The starting design is a nanobody modelled against a lysozyme 1-like protein from Deuterostomia, with all of its CDR loops touching a largely helical surface. Any effect on binding described here, like every structure, is computed rather than measured in a laboratory.

Target sequence: MMKTTVWFVAVLFACVLHESSSTAYEDCVDCICQVESNCRVPRPLCHRDGGSDSCGPYQIKYAYWLDARLRGGNLRGDWRTCARSPRCSRRAVRGYMDRYATRRRLGRQPTCEDWARIHNGGPNGYRRASTLAYWRRVQNCL

Starting nanobody: QVQLVESGGGLVQPGRSLRLSCAASGYTVSSYSMAWYRQAPGKQRELVASILRAGNTKYADSVKGRFTISRDNGKNTVYLQMNSLKPEDTAVYYCNVRFFDYWGQGTQVTVSS

Predicted complex (target, then binder):
Amino acid sequence: MMKTTVWFVAVLFACVLHESSSTAYEDCVDCICQVESNCRVPRPLCHRDGGSDSCGPYQIKYAYWLDARLRGGNLRGDWRTCARSPRCSRRAVRGYMDRYATRRRLGRQPTCEDWARIHNGGPNGYRRASTLAYWRRVQNCL
Amino acid sequence: QVQLVESGGGLVQPGRSLRLSCAASGYTVSSYSMAWYRQAPGKQRELVASILRAGNTKYADSVKGRFTISRDNGKNTVYLQMNSLKPEDTAVYYCNVRFFDYWGQGTQVTVSS
């Protein structure tokens, strides 16, 4: 009797779930950058937004970058340098979402709506009415 | 080095079909969102069709129902099937890694009686 059959099915299932999450997340993050800056380094690099600067293709604030750096991002250099870099700023977004867009906090698997609204409105953005217009812009890019 | 090479353009009569190909090297087409843009003389470049990493497709309103974007990961190639061509579809067509500044050289499509 083939007990190895059950093991192979479990492995395939795990791989499929992982790949789906990765591609959906990456497509979402591409659209976030599109909405923020057309995925280009802005000139000027930073814009005043709600009493602080938002910088780079992802329009990242200092507090956002710091949260990503301290809790899950492997970030190097200073905030503005990282925010300018498409590669570094994408790592910052990942670190921020790993901290705040979790099954524990949301009570469910996060979606692109959650990632977009958290990016726009902070840790509780997923439930704030003020982030819905931003989400519609991201959704239209998908 | 990333390279995109478009092919399949030409002169055709209205109502006919063409299939454009975008052969990629230096990266894997399934790892990125891919797009077709077009630019007619005197006009801005416009998005025609895109295919996301997850496989979702999107089309400009002017081409919906007539054009189909697809990819063949085995050939590392993205296609644009263009059916029921109209004179308004006349343009240079460009393949692009969506959200990045990687473009092919373009292929001319001319739809004319």

Numbering runs sequentially along each chain and follows no antibody scheme. In CDR1, Ser33 hydrogen-bonds to target Asp27. In CDR2, Leu52, Arg53 and Ala54 gather around that same aspartate, while Lys58 reaches the backbone of target Asn140. In CDR3, Arg98 and Phe99 lie by target Cys141.

## Variant 1

What does serine in place of the binder's Arg53 do?

Result: It is predicted to destabilize the complex greatly, and no reliable pose emerges. Arginine forms a salt bridge with target Asp30, packs against Glu26 and Asp27, and hydrogen-bonds to the Glu26 backbone. Serine probably lacks both the reach and the charge this acidic patch needs.

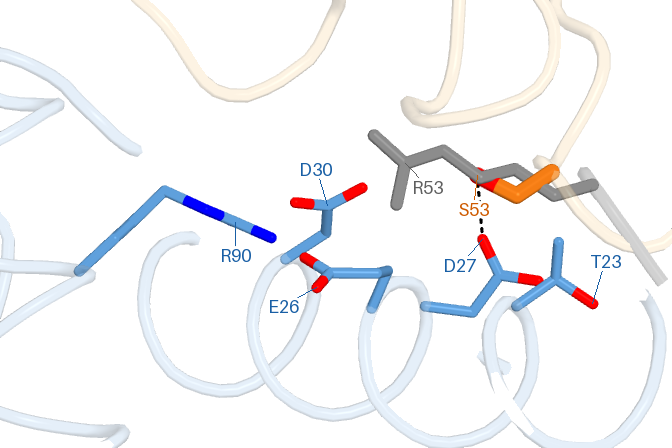
Serine in place of Arg53 near target Glu26, Asp27 and Asp30, with the old side chain gray, the new one orange and target residues blue. Here and below, any dashes link polar atoms that lie close in one sampled model; the text goes by what most predictions agree on, which may be fewer bonds.

## Variant 2

How does phenylalanine in place of Arg53 fare?

Result: The predicted loss is large, again without a trustworthy pose. A ring supplies bulk but no salt bridge or side-chain hydrogen bond, suggesting that size alone is insufficient.

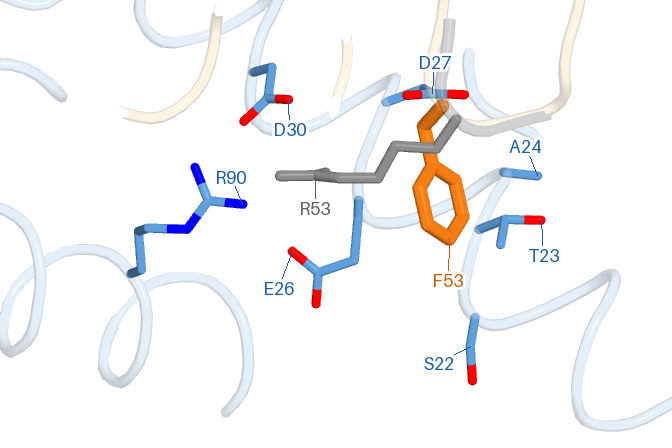
Phenylalanine in place of Arg53, overlaid on the earlier pose by target Glu26, Asp27 and Asp30.

## Variant 3

What follows from methionine in place of Phe99 in CDR3?

Result: The mutation is predicted to destabilize the complex. Phenylalanine rests against target Asp30, Gln34, Cys39 and Cys141. The pose shifts, and methionine keeps only Asp30 and Cys39, so a slender chain seems to cover this surface less well than a ring.

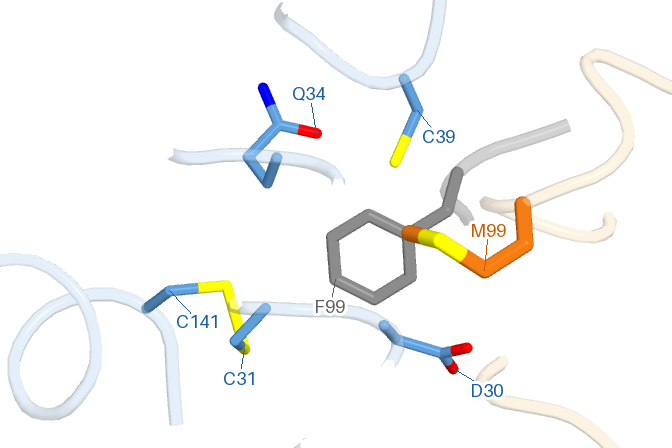
Methionine in place of Phe99, with target Asp30, Gln34, Cys39 and Cys141.

## Variant 4

What happens with phenylalanine in place of the neighbouring Arg98?

Result: A predicted gain makes this the best design so far. Arginine's hydrogen bond to the target's Cys141 backbone goes, and the binder shifts so that Phe98 packs against target Asp30, Gln34 and Cys39, much as Phe99 did. Phe99 now lies against target Cys33, Cys39, Pro57, Tyr58 and Pro86. Binder Ser33 also gains a hydrogen bond to target Asp30, and binder Lys58 touches target Cys141. Broader nonpolar coverage plausibly outweighs the lost bond.

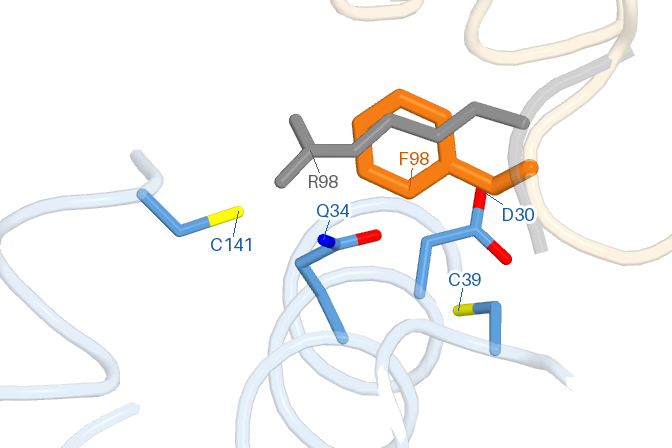
Phenylalanine in place of Arg98 near target Asp30, Gln34 and Cys39, with the old binder overlaid on the new pose.

## Variant 5

What comes of alanine in place of Ser33 together with leucine in place of Phe99?

Result: The pair is predicted to stabilize the complex, and both mutations carry forward. Alanine gives up serine's hydrogen bonds to target Asp27 and Asp30 but still touches Asp30. Leucine meets the same largely nonpolar residues as phenylalanine. These contacts do not explain the gain, and neither mutation can be credited alone.

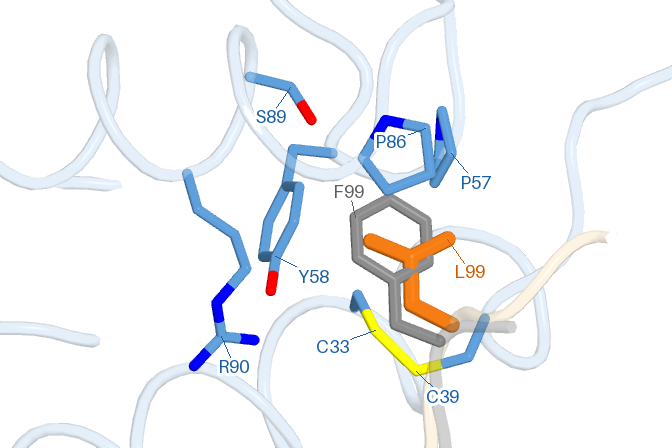
Leucine in place of Phe99, with target Cys33, Cys39, Pro57, Tyr58 and Pro86.

## Variant 6

How do threonine in place of Ala33 and lysine in place of Leu52 fare together?

Result: They bring a predicted loss. Threonine hydrogen-bonds to target Asp30. Lysine retains leucine's contacts with target Asp27 and Leu142, adds Cys31 and Cys141, and bonds to the Cys141 backbone, while binder Lys58 loses its bond to the Leu142 backbone. Partly burying polar groups may cost more than the new bonds return, though either mutation could be responsible.

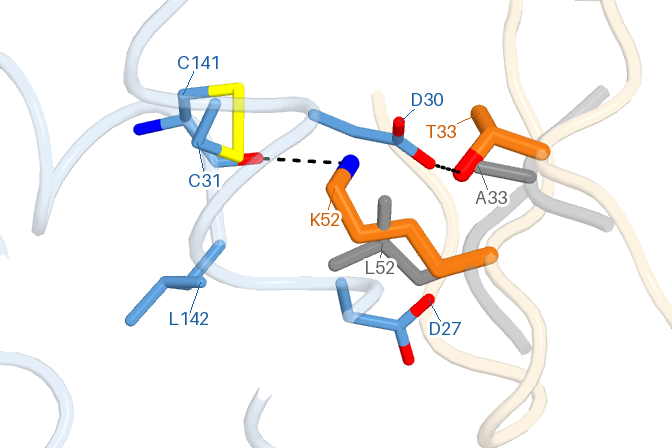
Lysine in place of Leu52 and threonine in place of Ala33, with target Asp27, Asp30, Cys31 and Cys141.

## Variant 7

What about phenylalanine in place of Leu52 with methionine in place of Ala54?

Result: Predicted stability is essentially unchanged, and neither is kept. The ring adds packing against target Cys31 and Cys141, and methionine reaches target Thr23 and Ala24. Binder Lys58, however, loses its contacts with target Cys141 and Leu142, which may offset the additions.

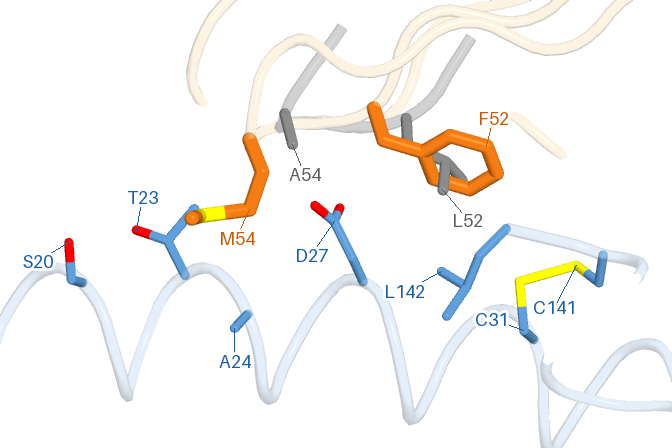
Phenylalanine in place of Leu52 and methionine in place of Ala54, with target Thr23, Ala24, Cys31 and Cys141.

## Variant 8

What does methionine in place of Ala54 do alone?

Result: The prediction is level with the best design so far, so alanine stays. Both residues hydrogen-bond to target Asp27 through their backbone, and methionine's extra packing against Thr23 and Ala24 apparently adds little.

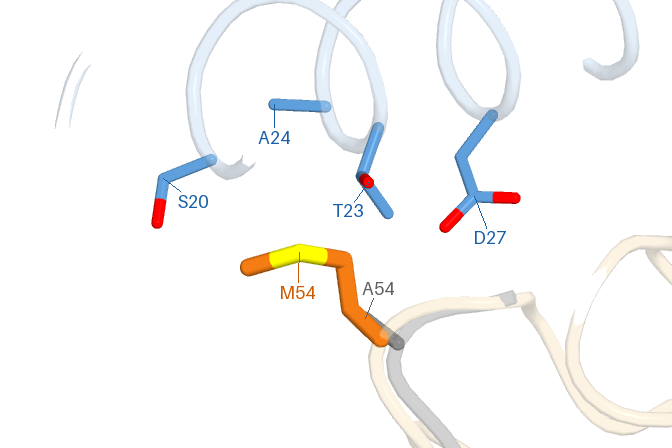
Methionine in place of Ala54, with target Thr23, Ala24 and Asp27.

## Variant 9

What is the effect of proline in place of Ala54 plus lysine in place of Leu99?

Result: Together they are predicted to destabilize the complex severely, leaving the pose uncertain. Proline has no backbone NH to donate to target Asp27, and lysine would bring charge to the nonpolar patch around target Cys39 and Pro57. Either could account for the loss.

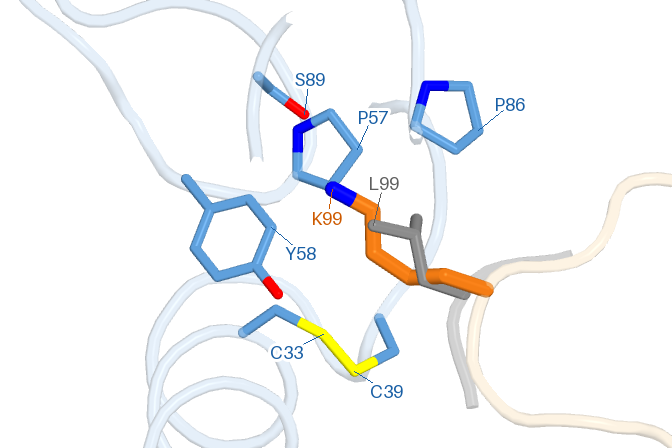
Lysine in place of Leu99, overlaid on the earlier pose by target Cys33, Cys39, Pro57 and Pro86.

## Variant 10

How does the complex respond to tryptophan in place of Ala33 and glycine in place of Leu52?

Result: There is a large predicted loss and no dependable pose. Tryptophan may crowd target Asp30, where alanine fits, while glycine removes the side chain that meets target Asp27 and Leu142. Their effects cannot be separated.

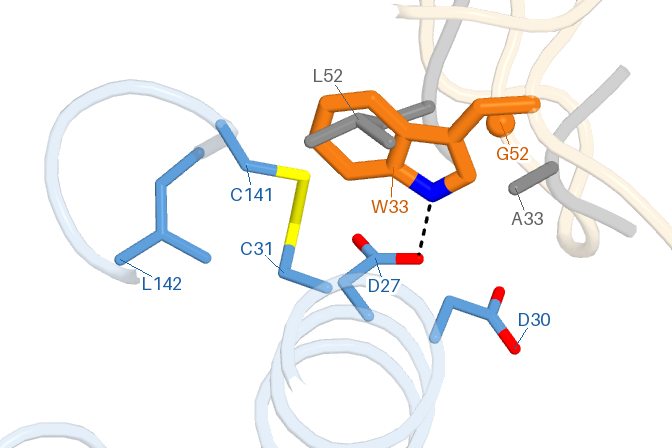
Tryptophan in place of Ala33 and glycine in place of Leu52, with target Asp27, Asp30 and Leu142.

## Variant 11

What do phenylalanine in place of Leu52 and glycine in place of Phe100 do together?

Result: This variant is predicted to stabilize the complex and becomes the best design so far. Phe52 again adds target Cys31 and Cys141 to leucine's contacts, as binder Lys58 lets go of target Cys141 and Leu142. Position 100 has no persistent target contact before or after, but the binder's framework Gln44 gains a hydrogen bond to target Arg40. Since Phe52 brought no gain alongside Met54, glycine may help indirectly, perhaps by letting CDR3 settle differently, but it is never tested alone.

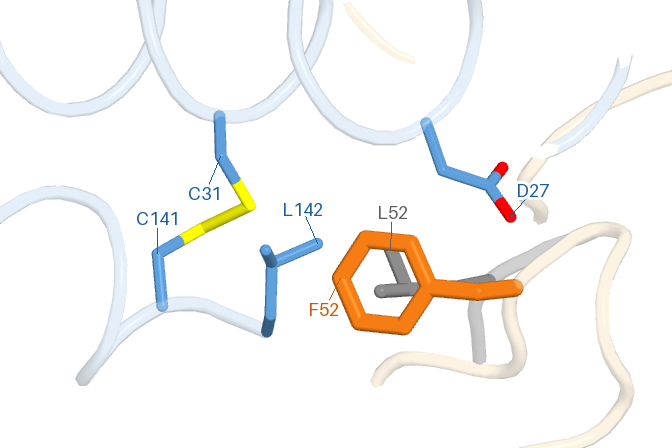
Phenylalanine in place of Leu52, with target Asp27, Cys31, Cys141 and Leu142.

## Variant 12

What changes with tyrosine in place of Phe52?

Result: The added hydroxyl brings a large predicted loss. Tyrosine hydrogen-bonds to the target's Cys141 backbone but no longer packs against Cys31 or Cys141, and binder Gln44 loses its bond to target Arg40. The site seems to accommodate a polar tip poorly, consistent with the Lys52 variant.

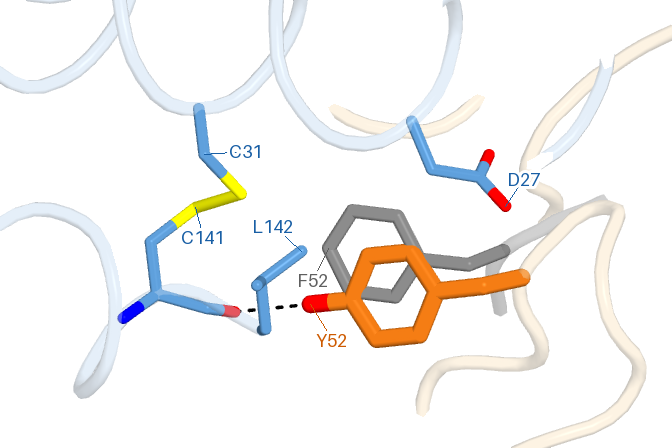
Tyrosine in place of Phe52, with target Asp27, Cys31, Cys141 and Leu142.

## Variant 13

How does arginine in place of Leu99 fare?

Result: It is predicted to destabilize the complex sharply. Arginine gains a salt bridge to target Asp30, but abandons Pro57 and Pro86 and sits near the positive Arg90. Binder Phe98 trades target Cys39 for Cys141, and the bond from binder Gln44 to target Arg40 disappears. Lost nonpolar packing and charge repulsion probably outweigh the salt bridge.

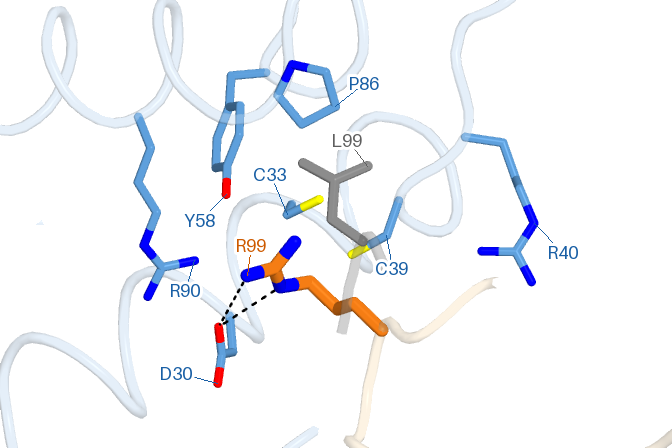
Arginine in place of Leu99, with target Asp30, Cys33, Cys39, Pro86 and Arg90.

## Variant 14

What does tyrosine in place of Arg53 do?

Result: The predicted loss is large, and the binder cannot be placed with confidence. Arginine by now forms salt bridges with both target Asp27 and Asp30. Tyrosine can hydrogen-bond but, like serine and phenylalanine, is uncharged, which points to charge pairing as the likely requirement.

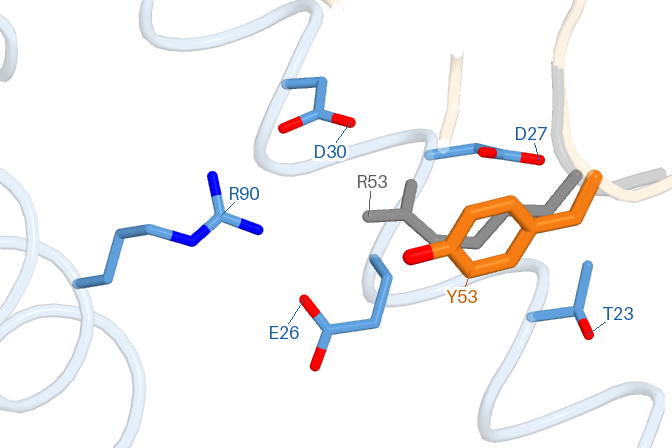
Tyrosine in place of Arg53, overlaid on the earlier pose by target Glu26, Asp27 and Asp30.

## Variant 15

What follows from tyrosine in place of Asp101 in CDR3?

Result: The outcome is a predicted loss. Aspartate only grazes target Pro86, whereas tyrosine packs against Arg40 and hydrogen-bonds to the Cys39 backbone. Binder Leu99 gains target Gln34 and Arg40 but loses Cys33, binder Phe98 trades target Cys39 for Cys141, and binder Gln44 releases target Arg40. The new contacts seem to come at the expense of a better arrangement.

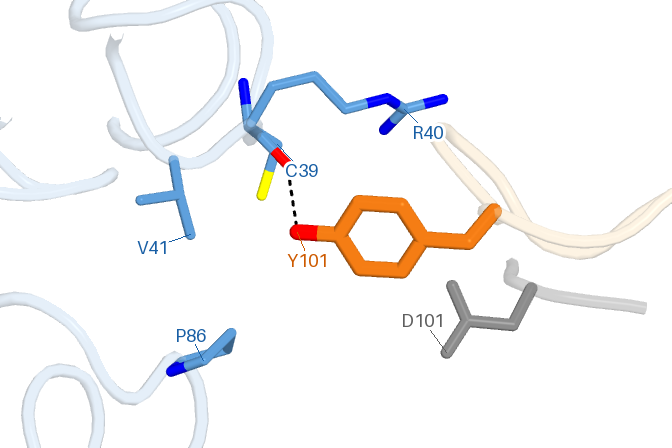
Tyrosine in place of Asp101 near target Cys39, Arg40 and Pro86, with the old binder overlaid on the new pose.

## What this target wants

The best design overall is variant 11, carrying Ala33, Phe52, Phe98, Leu99 and Gly100. It shows a large predicted gain over the start, with a confidently modelled interface.

Final nanobody: QVQLVESGGGLVQPGRSLRLSCAASGYTVSSYAMAWYRQAPGKQRELVASIFRAGNTKYADSVKGRFTISRDNGKNTVYLQMNSLKPEDTAVYYCNVFLGDYWGQGTQVTVSS

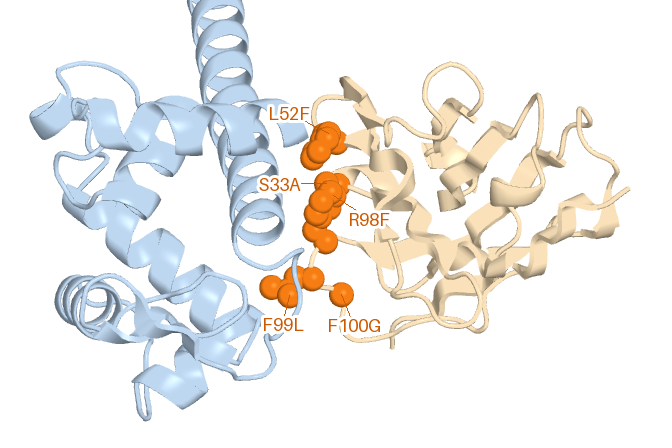
The whole final complex, with the target pale blue, the binder pale orange and side chains that differ from the start as orange spheres.

The predictions favor arginine at binder position 53, paired with target Asp27 and Asp30, and nonpolar side chains on the cysteine-rich surface nearby: Phe52 against target Cys31, Cys141 and Leu142, Phe98 against Gln34 and Cys39, and Leu99 against Cys33, Cys39, Pro57 and Pro86. Binder position 54 contributes through its backbone and accepts alanine or methionine. Small residues at binder positions 33 and 100 are favored, though only as parts of paired mutations. The binder's Gln44 and Arg45 add hydrogen bonds to target Arg40, Leu47 packs against target Gln34, and Lys58 bonds to the target's Asn140 backbone.

The predictions disfavor replacing Arg53 with an uncharged residue, polar or charged tips at 52, positive charge at 99, tyrosine at 101 and, less certainly, bulk at 33 or proline at 54. On this surface, a new hydrogen bond or salt bridge is not expected to help if it displaces good packing.